Q: What is the target, and where is its site?

A: It is a DUF4178 domain-containing protein from Alteromonadales, possibly just one domain. The site consists mainly of strands and loops, with many acidic and aromatic side chains. Every structure and shift in binding described here comes from prediction, not measurement.

Q: The target sequence is: MISENFSWTGSIHLKHDSTVYDLHNDYDFIKFSYDVEKSLIVLEWRKGKYDWVKSELPKTLLLSLFNLEHFGFQPRSSERSFNEDDCLSSFGYLSDDEWCEGQFWVDGDPDDSWHWSLEFESGAELIVSAESAFVKVEP

The starting antibody Fv is: VH: QITLKESGPTLVKPTQTLTLTCTVSGFSLTGYDVNWIRQPPGKALEWLGVIKLNGRKYYNAAFMSRLTITKDNSKNQVVLTMNNMDPVDTATYYCARLSFGRRGSYTEYWGQGTLVTVSS VL: DIQMTQSPSSLSASVGDRVTITCKASQDIYHLLAWYQQKPGKAPKLLIYDASTRATGVPDRFSGSGYGTDFTFTISSLQPEDIATYFCQQYNIYPFTFGQGTKLEIK

Folding the sequences together gives this model.
């Protein structure tokens, strides 16, 4: 998967235009939206309303995944509060051999065939692959 | 009455594989993450890795090449496997359950620990 | 990895004294810090989580404060049963890391 204008820098950080965004502490995950006609999934984060969040941070991050190849969603554990679905716990890569067993790898040179795993503090998980991805930052 | 108990061999020879089983009760492995943590005698605690409620795993890079964590939710068991043991791996090994805080999970419930000695 | 630097490494105090231990993180960990007590031959026991919240059943003399990189653990009036090693742990980002510990002794 080609990241056109950003990179993942560890398990909770996304770098775009020399700015590093903390998707765990500073942003809440809001939703994913699938456009069937465009084969497009958009992941949306919004700036959190926490005391530590700097006011100058952009309000919205949109991560568009083009020409979707795989999408799986595992909902949260019934033992967790719903509020933790919005807290990214970790990003990682899953190889095809490890897809079902869940060892994920952050940093390095991932294979283009590897899936993304986004895991939330609730235990919810998105597994996704596409041809390319693009981030849009909205004030 | 949340409990965790480590079991397995207490003496392992260099180059052998260590397998430790953590048996849990009072909670479901489908609802909570479990860590493995070790403490060499007289030294600081070392975090080895985690198996999460959904089965995903993260290993500390220092051990990643020889560490495997698995679980069987129906048997209430979490298993640590560490290959190619060396005398420096002599430590007390703990399994421990995470609990939920604000936007993060902290280690709350610990097993009693098991001392594993690696010597020829 | 996030380095947790704890000080002092050891300390002696009298019963009734106020004891302070510090923990410094090599990068921002927000509030995601816990404090543990470990007595010889025993598993660690959680005292404080989320930097300042006492775990269930922990006496009021134990408290935590701090945010970001600098954290403080305090025993307001030392008791004989508080002889132990105390250490911090960050849980912001994997791998979770521990301070080296502070051995507390009674004079």
């Amino acid at each position: 998967m080609i990241s056109e204008n950003f990179s993942w820098t560890g398990s909770i950080h996304l770098k775009h235009d020399s700015t590093v965004y903390d998707l765990h502490n500073d942003y809440d995950f809001i939703k994913f939206s699938y456009d069937v006609e465009k084969s497009l999934i958009v992941l949306e984060w919004r700036k959190g309303k926490y005391d530590w969040v700097k006011s100058e941070l952009p309000k919205t991050l949109l991560l568009s995944l083009f020409n979707l190849e795989h999408f799986g969603f595992q909902p949260r554990s019934s033992e967790r509060s719903f509020n933790e679905d919005d807290c990214l716990s970790s990003f990682g890569y899953l190889s095809d051999d490890e897809w079902c067993e869940g060892q994920f790898w952050v940093d390095g040179d991932p294979d283009d065939s590897w899936h993304w795993s986004l895991e939330f503090e609730s235990g919810a998980e998105l597994i996704v692959s596409a041809e390319s991805a693009f981030v849009k930052v909205e004030p | 009455q949340i409990t965790l108990k480590e079991s397995g061999p207490t003496l392992v020879k260099p180059t052998q594989t260590l397998t430790l089983t953590c048996t849990v009760s009072g909670f479901s492995l489908t609802g909570y993450d479990v860590n493995w943590i070790r403490q060499p005698p007289g030294k600081a605690l070392e975090w080895l890795g985690v198996i999460k409620l959904n089965g995903r795993k993260y290993y500390n890079a220092a051990f990643m090449s020889r560490l495997t964590i698995t679980k069987d939710n129906s048997k209430n068991q979490v298993v640590l496997t560490m290959n190619n043991m060396d005398p420096v791996d002599t430590a007390t090994y703990y399994c421990a359950r995470l609990s939920f805080g604000r936007r993060g999970s902290y280690t709350e419930y610990w097993g009693q620990g098991t001392l594993v000695t690696v010597s020829s | 990895d996030i380095q947790m630097t704890q000080s002092p490494s050891s300390l002696s105090a009298s019963v009734g004294d106020r004891v302070t231990i510090t923990c410094k993180a090599s990068q921002d960990i927000y509030h995601l810090l816990a404090w543990y007590q470990q007595k010889p031959g025993k598993a660690p026991k959680l005292l404080i989580y989320d930097a300042s919240t006492r775990a269930t059943g922990v006496p009021d003399r134990f408290s935590g404060s701090g945010y970001g990189t600098d954290f403080t653990f305090t025993i307001s009036s030392l008791q004989p049963e508080d002889i132990a090693t105390y250490f911090c742990q960050q849980y912001n980002i994997y791998p979770f890391t521990f301070g080296q510990g502070t051995k507390l002794e009674i004079k």

How are residues named?

A: H: and L: mark the binder's heavy and light chains, and target residues have no prefix. Numbering is sequential along each chain, not by an antibody scheme.

Q: H:Leu53 grazes Ser77, Arg80 and Gly123, and H:Tyr58 rests on Phe104. Does H:p.Leu53Phe with H:p.Tyr58His reduce affinity?

A: No, predicted affinity increases, making this the running best. H:Phe53 settles against Arg80 and Gly123, and H:His58 hydrogen-bonds to Glu119. Either could outweigh the contacts lost at H:Arg56 and H:Lys57.

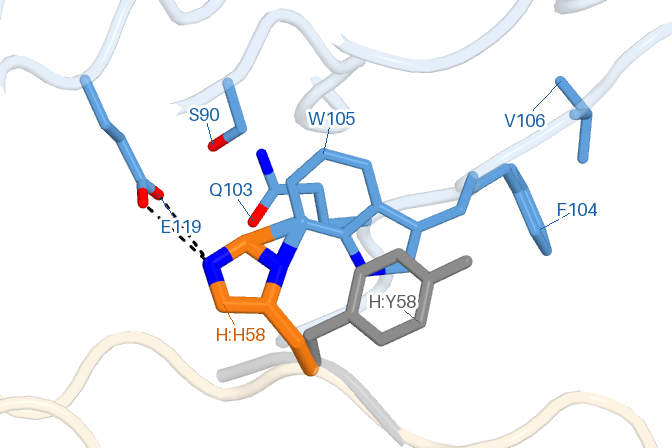
H:p.Tyr58His near Phe104 and Glu119, with the old side chain gray, the new orange and target residues blue. In every panel, a dashed line is a polar contact in that particular model; the description keeps to bonds found in a majority of the models.

Q: H:Lys57 forms a salt bridge with Glu101, and H:Ser105 brushes Glu121. After H:p.Lys57Phe and H:p.Ser105Gly, does binding go down?

A: No, modelled binding stays about level, and neither change is kept. H:Phe57 meets Gln103, while H:Gly105 has no lasting contact. New backbone hydrogen bonds from H:Gly101 and H:Arg102 may offset the losses.

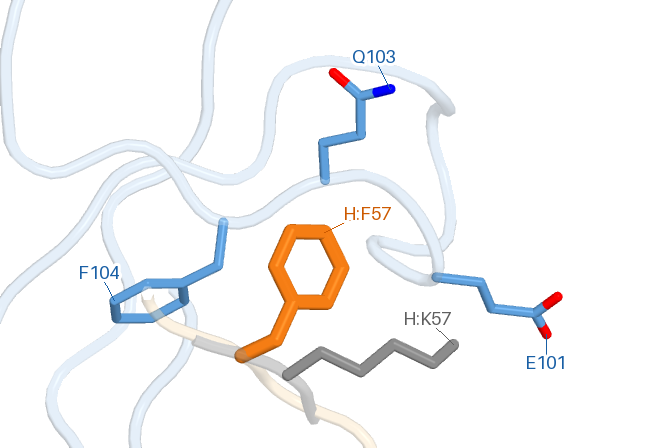
H:p.Lys57Phe near Glu101, Gln103 and Phe104.

Q: H:Lys52 pairs with Glu119, and H:Phe100 lies against Arg80, Ser81 and Phe82. Does the mutant with H:p.Lys52Arg and H:p.Phe100Ile lose or gain affinity?

A: It gains predicted affinity and becomes the running best. H:Arg52 bridges Glu119 and Glu121 and hydrogen-bonds to the Phe120 and Glu121 backbone, while H:Ile100 contacts Arg80 and Glu84. Arginine's several donors plausibly outweigh repulsion from nearby Arg80, though either change could contribute.

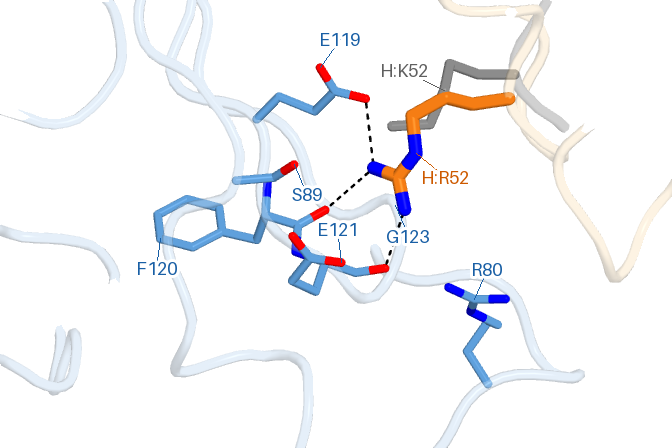
H:p.Lys52Arg near Arg80, Glu119, Phe120 and Glu121.

Q: Beside that H:Arg52 network, H:Arg56 touches Leu94, Cys100, Phe104 and Glu119, bonds to Trp99's backbone and pairs with Glu125. Does H:p.Arg52Gly with H:p.Arg56Lys reduce affinity?

A: Yes, computed affinity decreases. H:Lys56 keeps only Glu119 and Glu125, and H:Gly52 has no stable partner, so the acidic patch is probably less well matched.

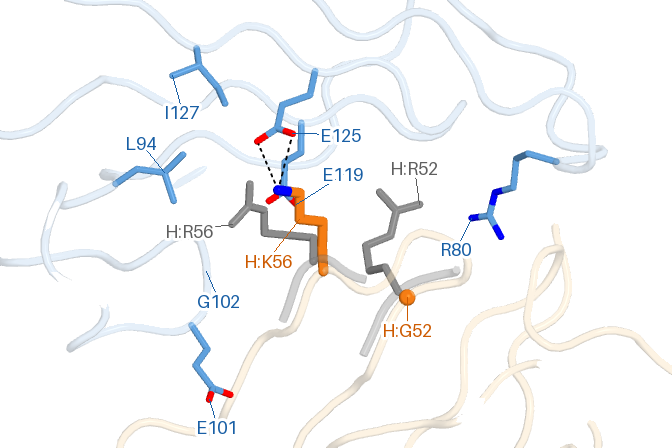
H:p.Arg56Lys and H:p.Arg52Gly near Leu94, Glu119 and Glu125.

Q: H:His58 contacts Phe104 and Glu119. L:Tyr30 nestles among Asp22, Asn25, Asp26 and Trp52, hydrogen-bonding to Asp26. After H:p.His58Asp and L:p.Tyr30His, does binding go down?

A: Yes, predicted binding falls sharply. H:Asp58 holds no steady contact, and L:His30 keeps only Asn25. Glu119 may repel the aspartate, while the smaller light-chain ring covers less surface.

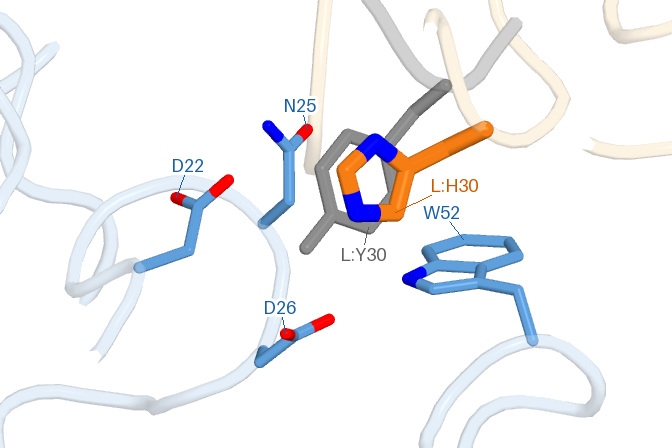
L:p.Tyr30His near Asp22, Asn25, Asp26 and Trp52.

Q: H:p.Lys57Phe replaces Glu101's partner, and L:p.Tyr30Ser replaces that same tyrosine. Is affinity lost or gained?

A: It is lost, in the prediction. H:Phe57 lies against Gly102 and Gln103, and L:Ser30 reaches only Asn25. Since H:Phe57 is tolerated in an earlier mutant, the missing tyrosine is the likelier cause.

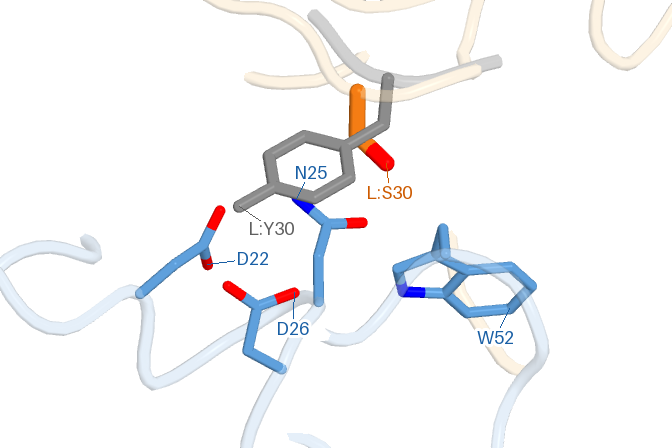
L:p.Tyr30Ser near Asp22, Asn25, Asp26 and Trp52.

Q: The H:Gly31 backbone bonds to Arg80, and H:Lys57 pairs with Glu101. Does H:p.Gly31Asn with H:p.Lys57Arg reduce affinity?

A: No, modelled affinity seems steady, and the running best stands. H:Asn31 only skims Glu79 and Arg80, and H:Arg57 hardly reaches Glu101, suggesting that neither original bond is essential.

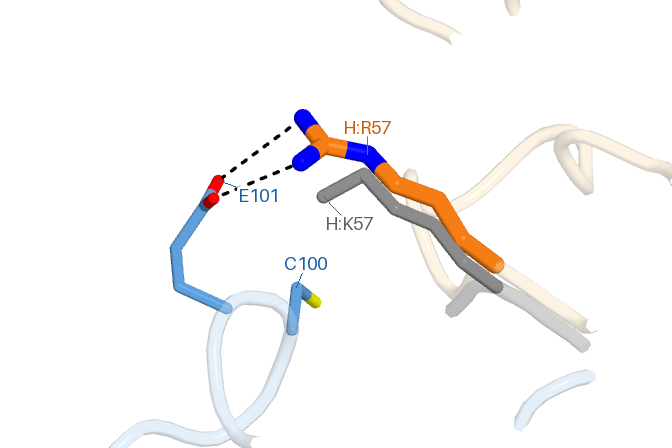
H:p.Lys57Arg near Cys100 and Glu101.

Q: H:Phe53 covers Ser77, Arg80, Ser122 and Gly123, while H:His58 meets Phe104 and Glu119. After the reversions H:p.Phe53Leu and H:p.His58Tyr, does binding go down?

A: No, predicted binding stays roughly level, and the mutant is not adopted. H:Leu53 retains all but Ser122, and H:Tyr58 touches Ser90 and Phe104 and bonds to Glu119. With H:Arg52 and H:Ile100 present, the original pair apparently serves about as well.

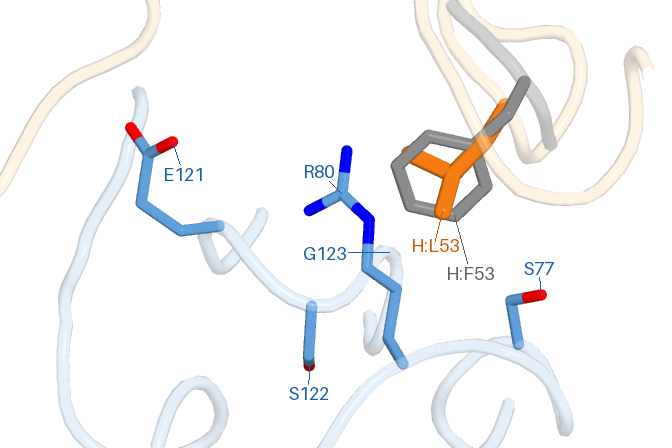
H:p.Phe53Leu near Ser77, Arg80, Ser122 and Gly123.

Q: H:Asn54 hydrogen-bonds to Gly123's backbone, and H:His58 to Glu119. Does the mutant with H:p.Asn54His and H:p.His58Phe lose or gain affinity?

A: It loses a great deal of computed affinity. H:His54 bonds to Glu119 and touches Gly123. H:Phe58 lies against Ser90, Phe104 and Glu119 but has no polar group. Losing both original bonds, along with some elsewhere, may be responsible.

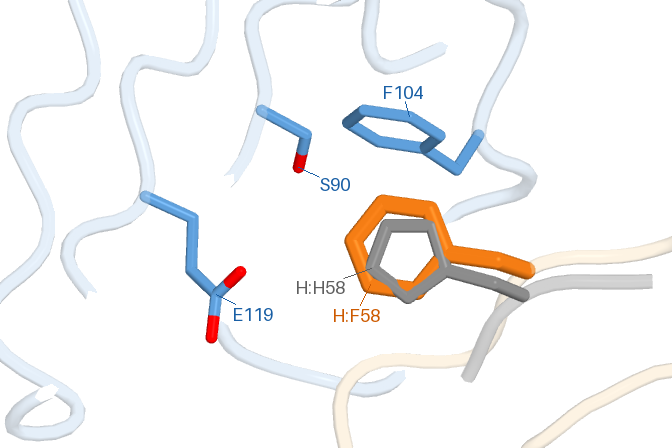
H:p.His58Phe near Ser90, Phe104 and Glu119.

Q: H:Gly55 grazes Cys100, and L:Ile93 rests on Ile12. Does H:p.Gly55Val with L:p.Ile93Asn reduce affinity?

A: Yes, predicted affinity drops steeply. H:Val55 finds no regular partner, while L:Asn93 still meets Ile12. These contacts hardly explain so large a fall. Valine may strain the loop, and asparagine suits a hydrophobic neighbour poorly.

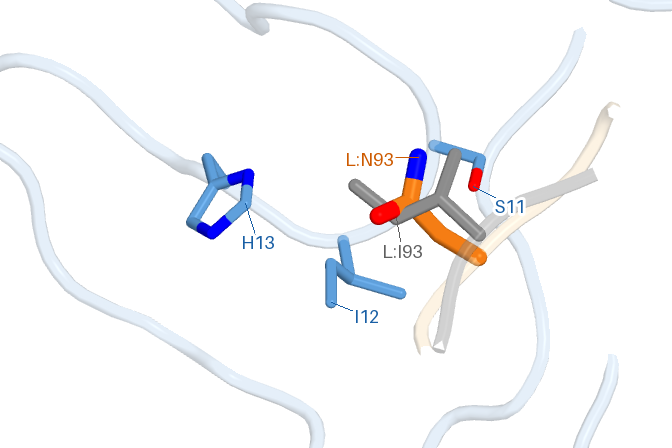
L:p.Ile93Asn near Ser11, Ile12 and His13.

Q: H:Gly31 bonds to Arg80, and H:His58 engages Phe104 and Glu119. After H:p.Gly31Asp and H:p.His58Arg, does binding go down?

A: Yes, modelled binding goes down. H:Asp31 merely brushes Glu79 and Arg80. H:Arg58 keeps Phe104, bonds to Ser90 and pairs with Glu119, but this perhaps cannot repay the bonds lost to Glu79, Arg80 and Glu121.

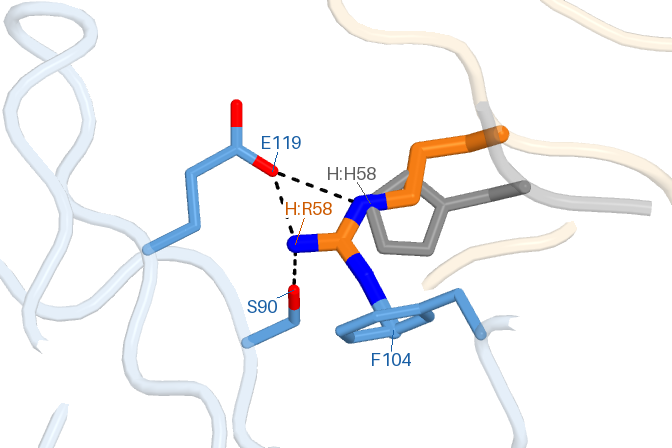
H:p.His58Arg near Ser90, Phe104 and Glu119.

Q: H:Arg52 bridges Glu119 and Glu121. H:Arg103 pairs with Asp28 and Asp86, bonds to His24, Tyr27 and Tyr50, and touches Trp52 and Cys87. With H:p.Arg52Trp and H:p.Arg103Thr, is affinity lost or gained?

A: A loss is predicted. H:Trp52 lies against Ser90, Phe104 and Glu119, and H:Thr103 keeps just a backbone bond to His24. The added packing probably cannot replace two charged networks.

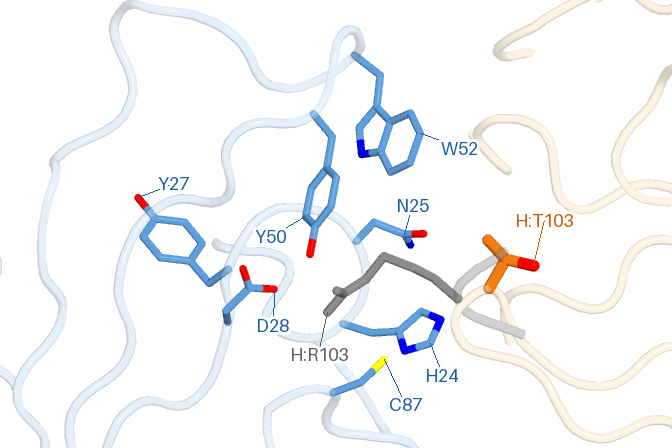
H:p.Arg103Thr near His24, Asp28, Tyr50 and Trp52.

Q: H:Arg52 holds those glutamates, while H:Phe53 covers the patch around Arg80 and Gly123. Does H:p.Arg52His with H:p.Phe53Ile reduce affinity?

A: Yes, computed affinity decreases greatly. H:His52 scarcely reaches Glu119, and H:Ile53 only skims the patch. Histidine is probably too short, and isoleucine may branch too near the backbone to fit.

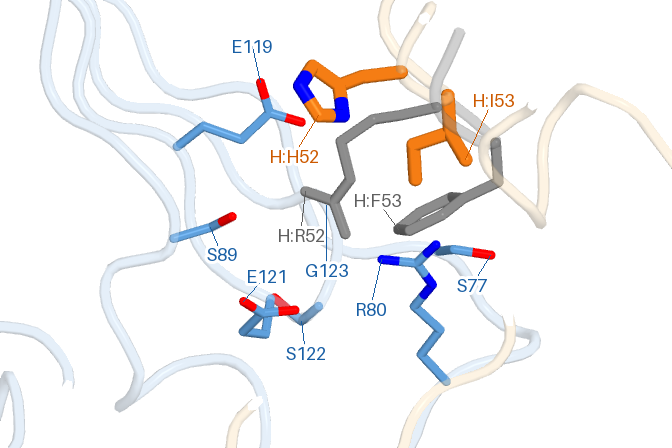
H:p.Phe53Ile and H:p.Arg52His near Arg80, Glu119 and Gly123.

Q: H:Phe53 occupies that patch, and H:Arg102 leans on Trp52. After H:p.Phe53Leu and H:p.Arg102Glu, does binding go down?

A: No, predicted binding goes up, giving a new running best. H:Leu53 contacts Ser77, Arg80 and Gly123, H:Glu102 still meets Trp52, and H:Ser28 and H:Thr30 gain bonds to Glu79 and Ser77, respectively. The contacts offer no clear explanation, though glutamate might ease repulsion within its own loop, beside H:Arg103.

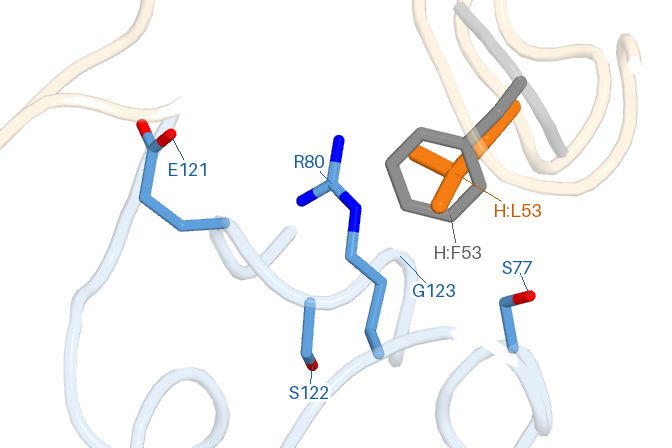
H:p.Phe53Leu near Ser77, Arg80 and Gly123.

Q: H:Thr30 bonds to Ser77 and Glu79. H:Arg56 touches Leu94, Phe104 and Glu119 and pairs with Glu125. Does the mutant with H:p.Thr30His and H:p.Arg56Asn lose or gain affinity?

A: Neither is predicted, so the running best stays. H:His30 keeps the backbone bond to Ser77, and H:Asn56 hydrogen-bonds to Glu119 and Glu125, which may substitute for the salt bridge.

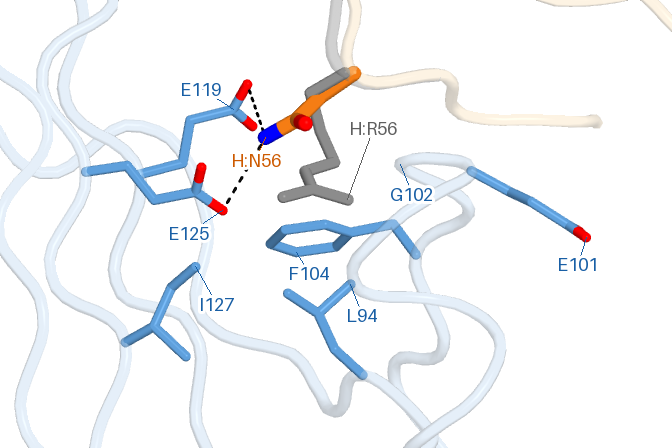
H:p.Arg56Asn near Leu94, Phe104, Glu119 and Glu125.

Q: H:Asp33 grazes Arg80, and H:Arg52 engages Glu119, Phe120 and Glu121. Does H:p.Asp33Gly with H:p.Arg52Trp reduce affinity?

A: Yes, expected affinity falls a long way. The binder cannot be placed reliably, so its new contacts are unknown. Losing the arginine network is one plausible cause.

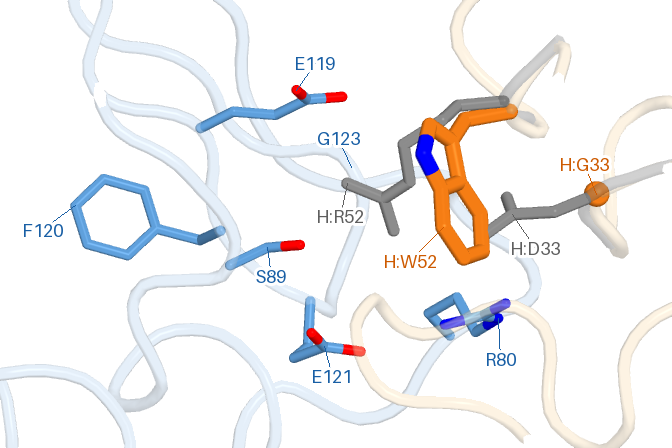
H:p.Arg52Trp and H:p.Asp33Gly laid onto the earlier design's pose, near Arg80, Glu119 and Glu121.

Q: H:Arg52 pairs with Glu119, and H:Arg103 with Asp28 beside Tyr50 and Trp52. After H:p.Arg52Ile and H:p.Arg103Ile, does binding go down?

A: Yes, predicted binding drops heavily, and the modelled arrangement is too uncertain to show contacts. Isoleucine offers neither charge nor side-chain hydrogen bonds, so both anchors are presumably lost.

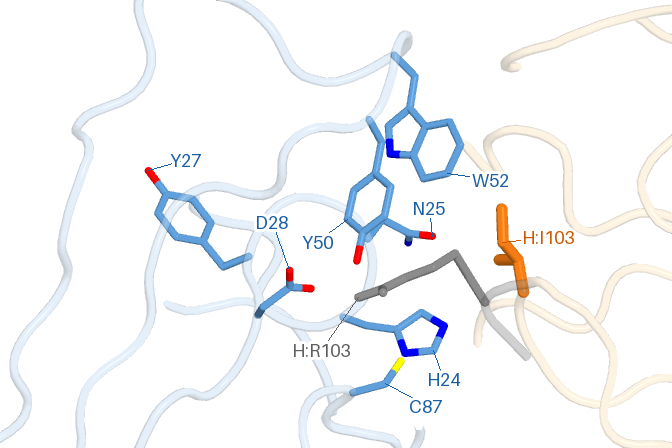
H:p.Arg103Ile laid onto the earlier design's pose, near Asp28, Tyr50 and Trp52.

Q: Which design ranks best overall?

A: The one carrying H:p.Lys52Arg, H:p.Tyr58His, H:p.Phe100Ile and H:p.Arg102Glu, with H:Leu53 restored. It is predicted to bind far better than the start, and its interface is modelled with confidence.

Its sequence is: VH: QITLKESGPTLVKPTQTLTLTCTVSGFSLTGYDVNWIRQPPGKALEWLGVIRLNGRKHYNAAFMSRLTITKDNSKNQVVLTMNNMDPVDTATYYCARLSIGERGSYTEYWGQGTLVTVSS VL: DIQMTQSPSSLSASVGDRVTITCKASQDIYHLLAWYQQKPGKAPKLLIYDASTRATGVPDRFSGSGYGTDFTFTISSLQPEDIATYFCQQYNIYPFTFGQGTKLEIK

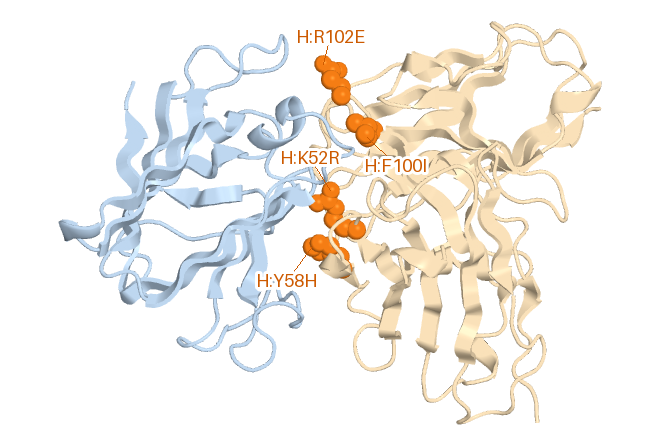
The whole final complex, with the target pale blue, the binder pale orange and side chains differing from the start as orange spheres.

Q: What does this target want from a binder?

A: The predictions favor long, positive hydrogen-bond donors at two acidic patches: H:Arg52 by Glu119, and H:Arg103 by Asp28 and Tyr50. They also favor L:Tyr30 against Asp26 and Trp52, a ring that can bond to Glu119 at H:58 (histidine or tyrosine), and leucine or phenylalanine at H:53. H:57 appears tolerant, and H:56 accepts asparagine as well as arginine.

Because the changes come in pairs, individual blame is uncertain. Still, the predictions argue against replacing H:Arg52 or H:Arg103, shrinking L:Tyr30, putting an acid at H:58, or disturbing H:Asn54, H:Gly55 and L:Ile93.